The starting design was an 84-residue minibinder that rested its second and fourth helices against cytochrome P460 from Jannaschia.

Target sequence: MRRLSMPALAAVLFSFPVSAQEAPTCALPADRYDMTAEQIDAMYDCMSDYMIQGYQAEGDEIAMAYRGWTQASIRPAVAGVHGERFLNTFVNDVGAEQYLRFEEGDFEMPVGSILAKEMIGIRDNGDARRAPLLIMTKVDDAPETDGWRYSGVQPTGQALRVSQSFCHDCHVNFDASDSMGYPVEEVRAPN

Starting binder sequence: GLEEALAKLRKLSDKILELMLPFVLEMLPDDDDDLTPEQIRKKLIDLLEKAGDKEEMYVKMVMKALEDVREENRERGGSDDDDQ

Co-folded model of the target and the binder:
């Protein structure tokens, strides 16, 4: 029997917001370009739950799903783009077959393909920090951006407001891969 | 060009600079969580002045970001005018 005094007990439970959690300390043991694979894996293990809890905090559908998709990178890696952060790419089932070929040529990704790219930044003190989840979705109604819709989720779970042309003006330089960046070769998942 | 972009950055209001933050986070390595508008301005100016071979790319990115932020500010009914 649910009692009316349950609101008092429920109010106590209701008064403890989930978002009041502390960030872990995930110090990098070396410069980002000098870390071994094992050090990068350890950094990711330190950060990974903290990242996903943030991205999912407001219920974003892609944030809730993408960790179950195919991982295109065997571990995070630094590229010379997106602020020289560590990047880790996931691809949904629709896009996986084509994306995981890491092919150059005149192909287009299937409509419904989604790439989700996790990012880990580095604070001035050498600690890892969360950065936004970046998302590319292939759609059939975005000819201005070659079928790509760009979006993102902040580490707080809020939508990252992005300009389509801001994102695509750089991505158009990857025209041999349908405007997509691939993971650096050393971390590409085997196909 | 570069001179036009720098001139615009020097005149931006605090409100516009705060709206620029997501774009700054995309362009710059090793950013701080808690940038003031003046820090954002300085980082954007330093980015352009130190761009070297990437000058054309960063000028284009900064000017596009500014255009998008001004459009967003207008859509929100903002009266803060950066026409200086």
């Amino acid at each position: 029997m649910r009692r009316l005094s349950m609101p008092a007990l429920a109010a106590v439970l209701f008064s403890f917001p989930v978002s009041a959690q502390e960030a872990p300390t995930c110090a990098l043991p070396a410069d980002r370009y000098d870390m071994t694979a094992e050090q990068i894996d350890a950094m990711y293990d330190c950060m990974s739950d903290y990242m996903i809890q943030g991205y999912q905090a407001e219920g974003d559908e892609i944030a809730m799903a993408y960790r179950g998709w195919t991982q295109a990178s065997i571990r995070p890696a630094v590229a010379g783009v997106h602020g020289e952060r560590f990047l880790n790419t996931f691809v949904n089932d629709v896009g996986a077959e084509q994306y995981l070929r890491f092919e150059e040529g005149d192909f287009e990704m299937p409509v419904g393909s989604i790439l989700a790219k996790e990012m880990i930044g580095i604070r001035d003190n050498g600690d890892a920090r969360r950065a936004p989840l970046l998302i590319m979705t292939k759609v059939d109604d975005a000819p201005e951006t070659d079928g790509w819709r760009y979006s993102g989720v902040q580490p707080t779970g809020q939508a990252l407001r992005v300009s389509q042309s801001f994102c695509h003006d750089c991505h158009v330089n990857f025209d041999a891969s349908d405007s997509m960046g691939y993971p650096v070769e050393e971390v590409r998942a085997p196909n | 060009g570069l001179e036009e972009a720098l001139a615009k950055l020097r005149k931006l209001s605090d409100k516009i600079l705060e709206l620029m933050l997501p774009f700054v986070l995309e362009m710059l390595p090793d950013d701080d969580d808690d940038l003031t508008p003046e820090q954002i301005r300085k980082k954007l100016i330093d980015l352009l002045e130190k761009a070297g071979d990437k000058e054309e790319m960063y000028v284009k990115m900064v000017m596009k970001a500014l255009e998008d932020v001004r459009e967003e500010n207008r859509e929100r009914g903002g009266s803060d005018d950066d026409d200086q």

All the structures and outcomes described here were predicted by computation, and none was tested in an experiment.

The binder's Phe23, Met61, Lys64 and Ala65 gathered around Phe166, on a helix of the target. Beside this cluster, binder Lys64 and Asp68 formed hydrogen bonds with target Ser165 and Ser163, respectively. The binder also held a target loop, with hydrogen bonds from its Leu25 backbone to Arg85 and from its Glu26 to His82. Binder Asp33 formed a salt bridge with target Arg129, while binder Arg76 lay near the like charge of target Arg161.

The first change, D32Q, rendered the binder neither more nor less potent in its predicted binding. Asp32, in a binder loop, had no lasting contact with the target, whereas Gln32 made a backbone hydrogen bond to target Arg129. Binder Phe23 and Asp31 also settled against target Ser163 and Asp124, respectively. These additions brought no clear benefit, and the starting design was retained.

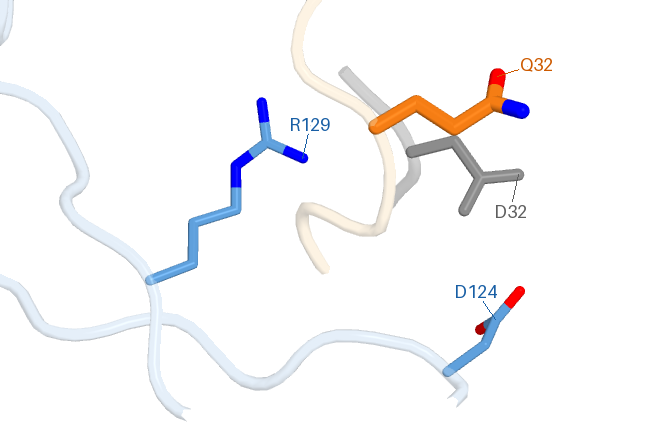
D32Q near target Asp124 and Arg129, with the old side chain in gray, the new one in orange and target residues in blue. Throughout, dashed lines are the polar contacts of just the one model drawn; the text goes by what most predictions agree on, which may be fewer bonds.

The F23Y variant's predicted affinity for the target increased. In the binder's second helix, Phe23 had leaned on target Phe166. Tyrosine preserved that contact, added packing against target Val162 and formed a hydrogen bond to the backbone of target Ser163. Binder Asp68 also gained a hydrogen bond to target Ser165. Tyrosine probably suited the site because its ring covered nonpolar surface while its hydroxyl reached a polar partner. This became the best design so far.

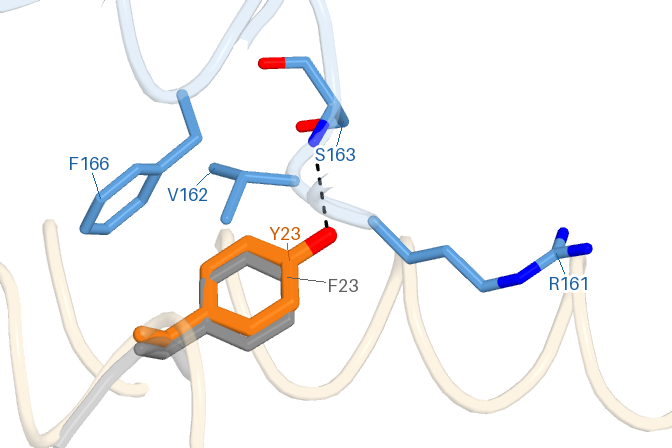
F23Y beside target Val162, Ser163 and Phe166.

The K64E variant was predicted to bind less tightly than the best design so far. Lys64, in the fourth helix, had lain against target Ser165 and Phe166, hydrogen bonding to the serine. Glutamate gave up those contacts and placed a negative charge near target Asp169, and binder Asp68 lost its bond to Ser165. Both repulsion and lost packing may have contributed, and lysine was kept.

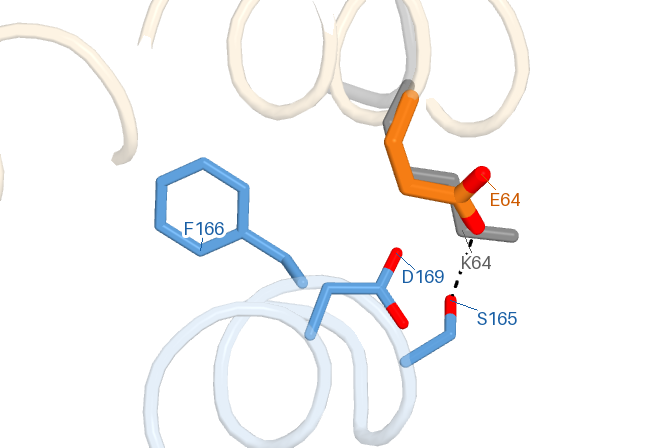
K64E with target Ser165, Phe166 and Asp169.

Against the target, Y23H made for a worse binder in the predictions. Like tyrosine, histidine touched target Val162 and Phe166 and hydrogen bonded to the Ser163 backbone, so the contacts did not explain the decline. Its smaller, more polar ring may have been a poorer match for the nonpolar surface. Tyr23 stayed.

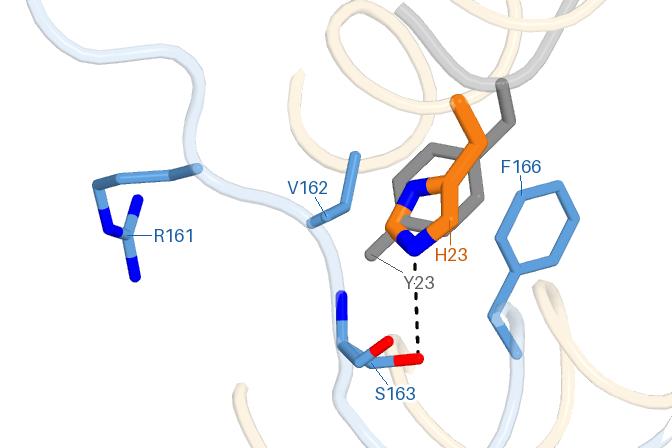
Y23H beside target Val162, Ser163 and Phe166.

Computed binding by the R76Y variant resembled that of the best design so far. Arg76, in the fourth helix, had sat close to the positive charge of target Arg161. Tyrosine removed that pairing but found no steady partner of its own. The apparent repulsion therefore seemed to cost little, and the change was not carried forward.

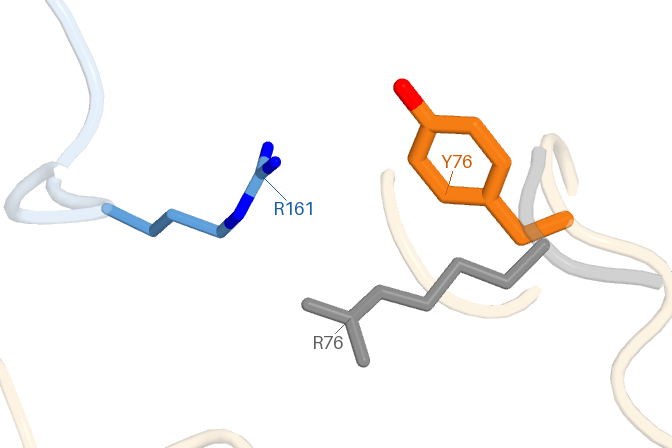
R76Y shown with target Arg161.

M27W left the binder's predicted potency about where it was. Methionine and tryptophan both rested on target Phe166 from the second helix. Elsewhere, binder Asp32 gained a salt bridge with target Arg129, while binder Asp68 lost its hydrogen bond to target Ser165. The position apparently had room for a larger nonpolar side chain without rewarding it, and Met27 remained.

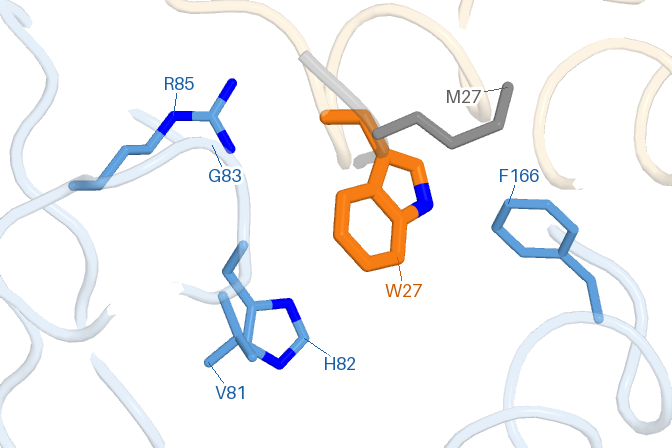
M27W among target His82, Gly83, Arg85 and Phe166.

With Y23L, the modelled affinity for the target decreased. Leucine only grazed target Ser163 and Phe166, where tyrosine had supplied both packing and a hydrogen bond. Binder Glu26 gained a backbone hydrogen bond with target Gly83 but left target Leu134, and binder Asp68 lost its packing on target Ser163 and its bond to Ser165. Nonpolar character alone seemed insufficient at position 23, and the design was set aside.

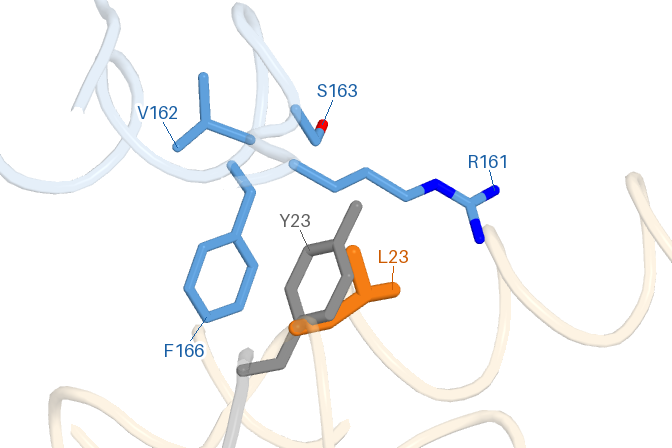
Y23L with target Val162, Ser163 and Phe166.

The A65F variant was predicted to bind far less tightly than the best design so far. Ala65 had placed its methyl group directly against target Phe166 from the fourth helix. With phenylalanine there, the binder could not be positioned reliably, so no new contacts could be described. A likely reason was that the large ring did not fit where the two proteins came so close. Alanine was retained.

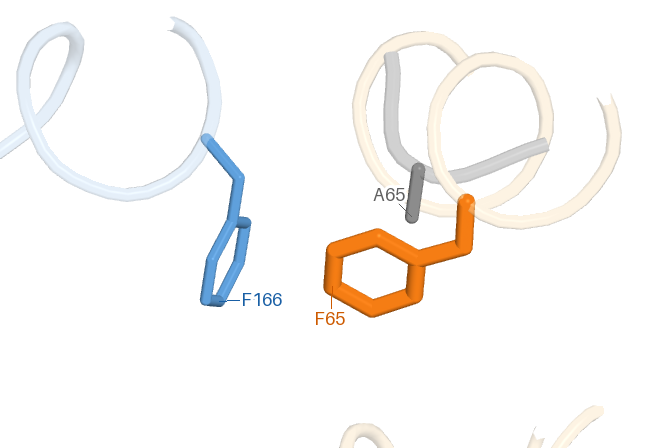
A65F shown with target Phe166.

D32E made for a better binder, as modelled. The loop aspartate had lacked a steady target contact, and glutamate, longer by a methylene group, just brushed target Arg123 and Arg129. Binder Arg76 also no longer lay close to target Arg161. The extra reach may have brought the negative charge nearer to Arg123 and Arg129, although such faint contacts did not establish the cause. Glu32 joined Tyr23 in the best design so far.

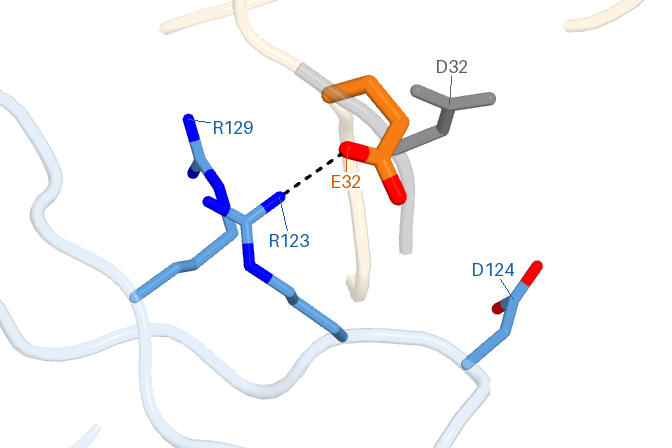
D32E near target Arg123, Asp124 and Arg129.

Predicted binding by the P22D variant trailed far behind that of the best design so far. Pro22, in the second helix, had packed against target Leu160 and Arg161. Aspartate kept those contacts and added a hydrogen bond to target Gln154, while the binder loop gained polar contacts with target Arg123 and Arg129. However, binder Tyr23, though now resting on target Ser163, lost its hydrogen bond there and its contact with Phe166. Binder Met27 also lost its backbone bond to target Gly83. Replacing a rigid, nonpolar residue with a charged one seemed to unsettle the helix's main contacts, and proline stayed.

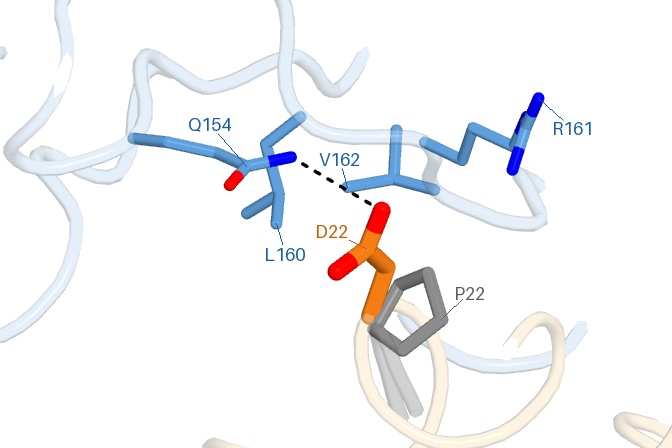
P22D beside target Gln154, Leu160 and Arg161.

A65I rendered the binder less potent in the predictions. Isoleucine still touched target Phe166, as alanine had, and binder Glu26 now reached that ring too, but binder Met61 lost contact with it. The salt bridge from binder Lys54 to target Glu84 and the backbone bond from binder Met27 to target Gly83 also disappeared. Together with A65F, this suggested that bulk at position 65 displaced its neighbors. The change was dropped.

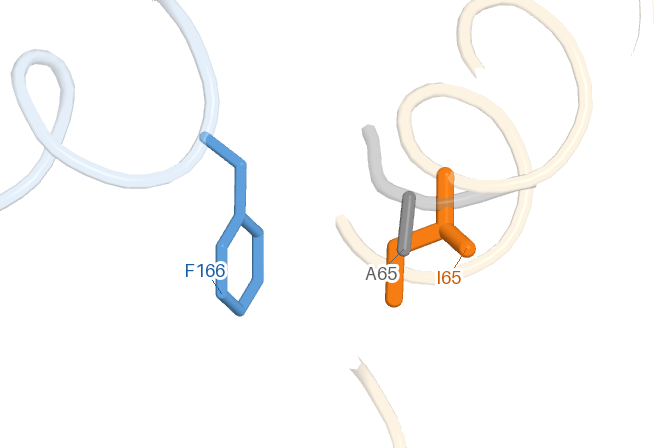
A65I shown with target Phe166.

The L28E variant's computed affinity was maintained. Leu28, in the binder loop, had made a backbone hydrogen bond to target Arg85, which glutamate only skimmed. The binder shifted, trading the backbone bond between its Leu25 and Arg85 for one from its Met27. It also lost contacts with target Gly83, while its Pro29 engaged target Arg85 and Arg129. Gains and losses apparently balanced, and the change was not adopted.

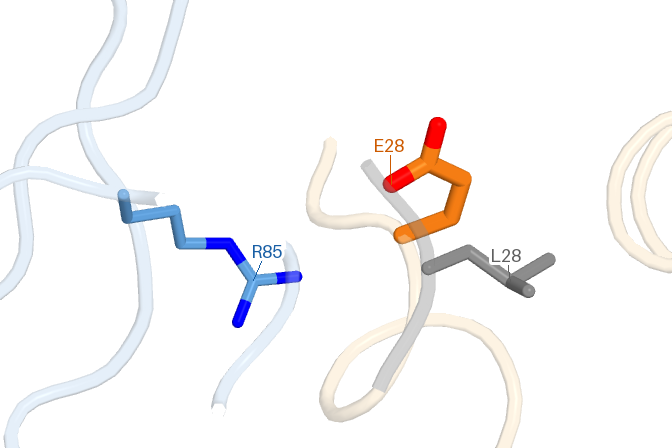
L28E near target Arg85.

The design combining Y23I and E32Q was predicted to bind far less tightly than the best design so far. Ile23 touched target Phe166 but lacked tyrosine's contacts with Val162 and Ser163, and Gln32 only grazed target Arg129. Despite new packing by binder Val24 and Met61, contacts with target Arg161 and Gly83 were lost. Earlier designs made the missing tyrosine a plausible cause, but this one could not separate the two changes. Neither was kept.

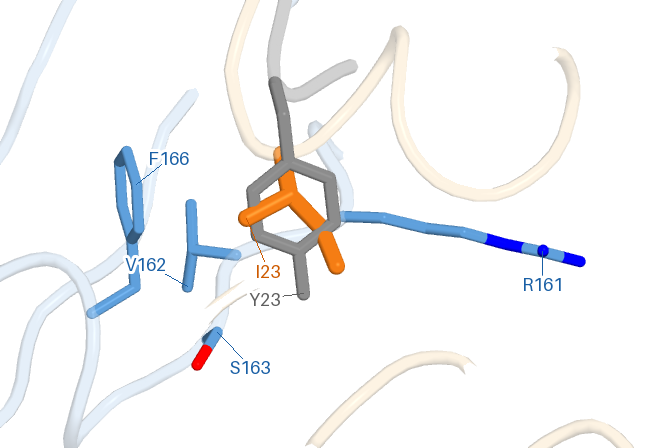
Y23I beside target Val162, Ser163 and Phe166.

Y23H, now tried with Glu32 present, made for a much worse binder by prediction. Histidine again lay against target Val162 and Phe166, but this time it lacked the hydrogen bond to Ser163. Binder Pro22 also parted from target Arg161, and binder Glu26 and Met27 lost backbone bonds to target Arg85 and Gly83, respectively. Tyr23, which was retained, appeared to help seat this whole stretch of helix.

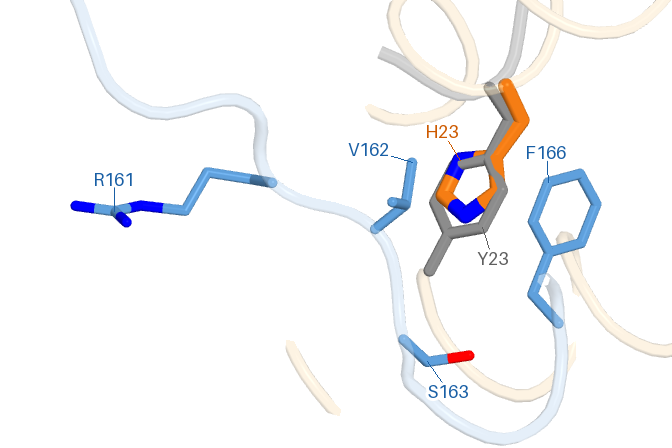
Y23H with target Arg161, Val162, Ser163 and Phe166.

Modelled binding by the E26V variant surpassed that of the best design so far. Glu26, in the second helix, had hydrogen bonded to target His82 and, through the backbone, to target Arg85. Valine gave up the former, kept the latter and packed against target Phe166. A compact nonpolar side chain probably suited the edge of this cluster better than a carboxylate, which is costly to shield from water. Val26 was carried forward.

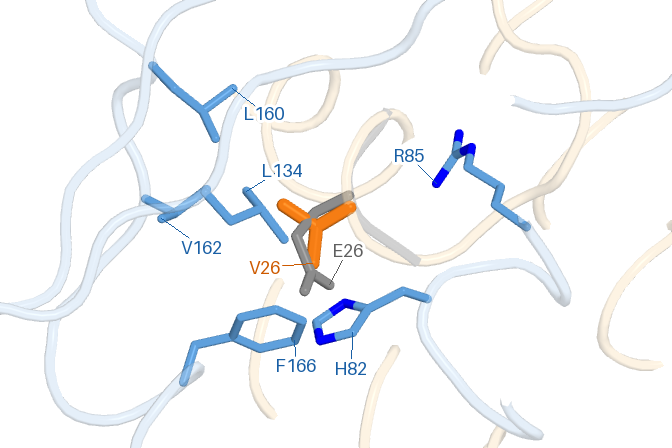
E26V among target His82, Arg85 and Phe166.

The Y23V variant's expected affinity decreased sharply. Valine still met target Phe166 but made neither of tyrosine's contacts with Val162 and Ser163. Binder Lys64 also lost its hydrogen bond to target Ser165 and its packing on Phe166. A new salt bridge between binder Asp30 and target Arg129 evidently could not compensate. Valine was probably too short to fill the site, and tyrosine stayed.

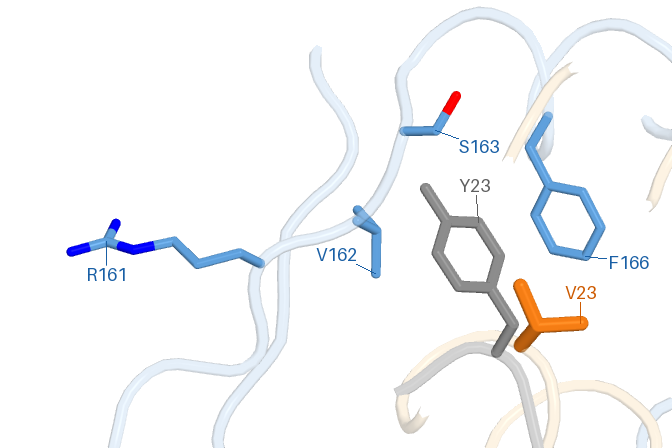
Y23V beside target Val162, Ser163 and Phe166.

The design combining L12A and L28G was predicted to bind more tightly than the best design so far. Both positions lay in binder loops, and neither leucine nor alanine at position 12 had a steady target contact. Leu28 had made a backbone hydrogen bond to target Arg85, whereas Gly28 only brushed target His82, Gly83 and Arg85, so the contacts did not account for the gain. Glycine may have let the loop turn more easily, but neither change was tested alone. Both were kept.

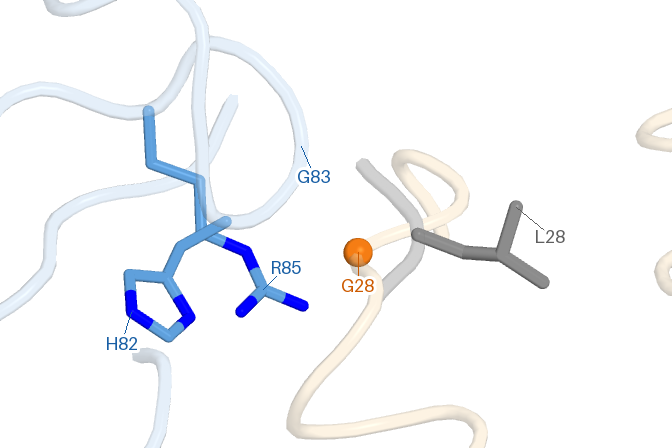
L28G near target His82, Gly83 and Arg85.

The E32Q variant was predicted to bind about as tightly as the best design so far. Glu32 had lightly touched target Arg123 and Arg129, and glutamine made a backbone hydrogen bond to Arg129. A negative charge here thus seemed dispensable in this design, which also pointed toward Y23I as the main cause of the earlier pair's decline. Glu32 was retained.

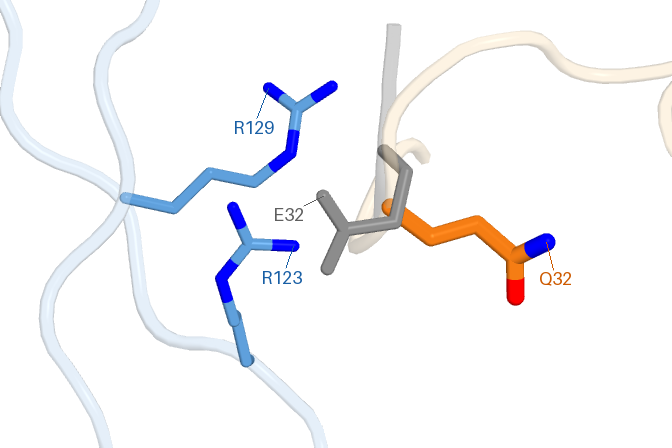
E32Q with target Arg123 and Arg129.

The best design overall carried L12A, F23Y, E26V, L28G and D32E. It was predicted to be a far better binder than the starting design, and its interface was modelled with confidence.

Final binder sequence: GLEEALAKLRKASDKILELMLPYVLVMGPDDEDDLTPEQIRKKLIDLLEKAGDKEEMYVKMVMKALEDVREENRERGGSDDDDQ

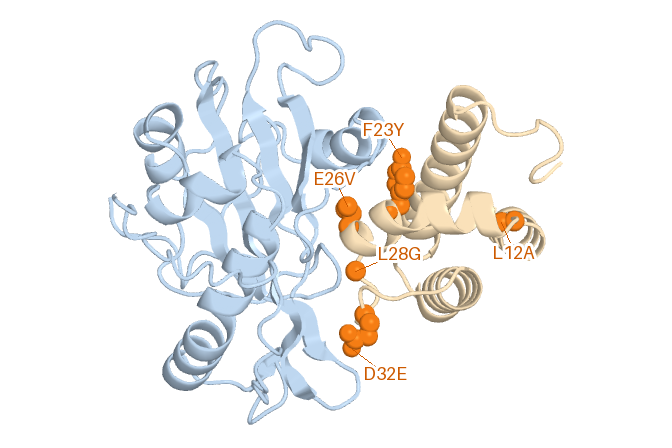
The final complex, with the target in pale blue, the binder in pale orange and the side chains that differ from the start as orange spheres.

Taken together, the predictions favored a binder that surrounded target Phe166 with closely fitted side chains, here Tyr23, Val26, Met27, Met61, Lys64 and Ala65. Position 23 was best served by tyrosine, which combined aromatic packing with a hydrogen bond to the target Ser163 backbone. Position 26 favored valine over glutamate, position 27 accepted methionine or tryptophan, position 64 favored lysine over glutamate, and position 65 did best with small alanine. Around this center, binder Pro22 and Leu25 rested on target Leu160, binder Asp68 bonded to target Ser163, and backbone hydrogen bonds tied binder residues 25 to 27 to target His82, Gly83 and Arg85. Loop positions 28 and 32 were more tolerant.

The predictions argued against replacing Tyr23, adding bulk at position 65, or putting an acidic side chain at position 22 or 64. They favored preserving the fit around target Phe166 over collecting extra polar contacts at the rim.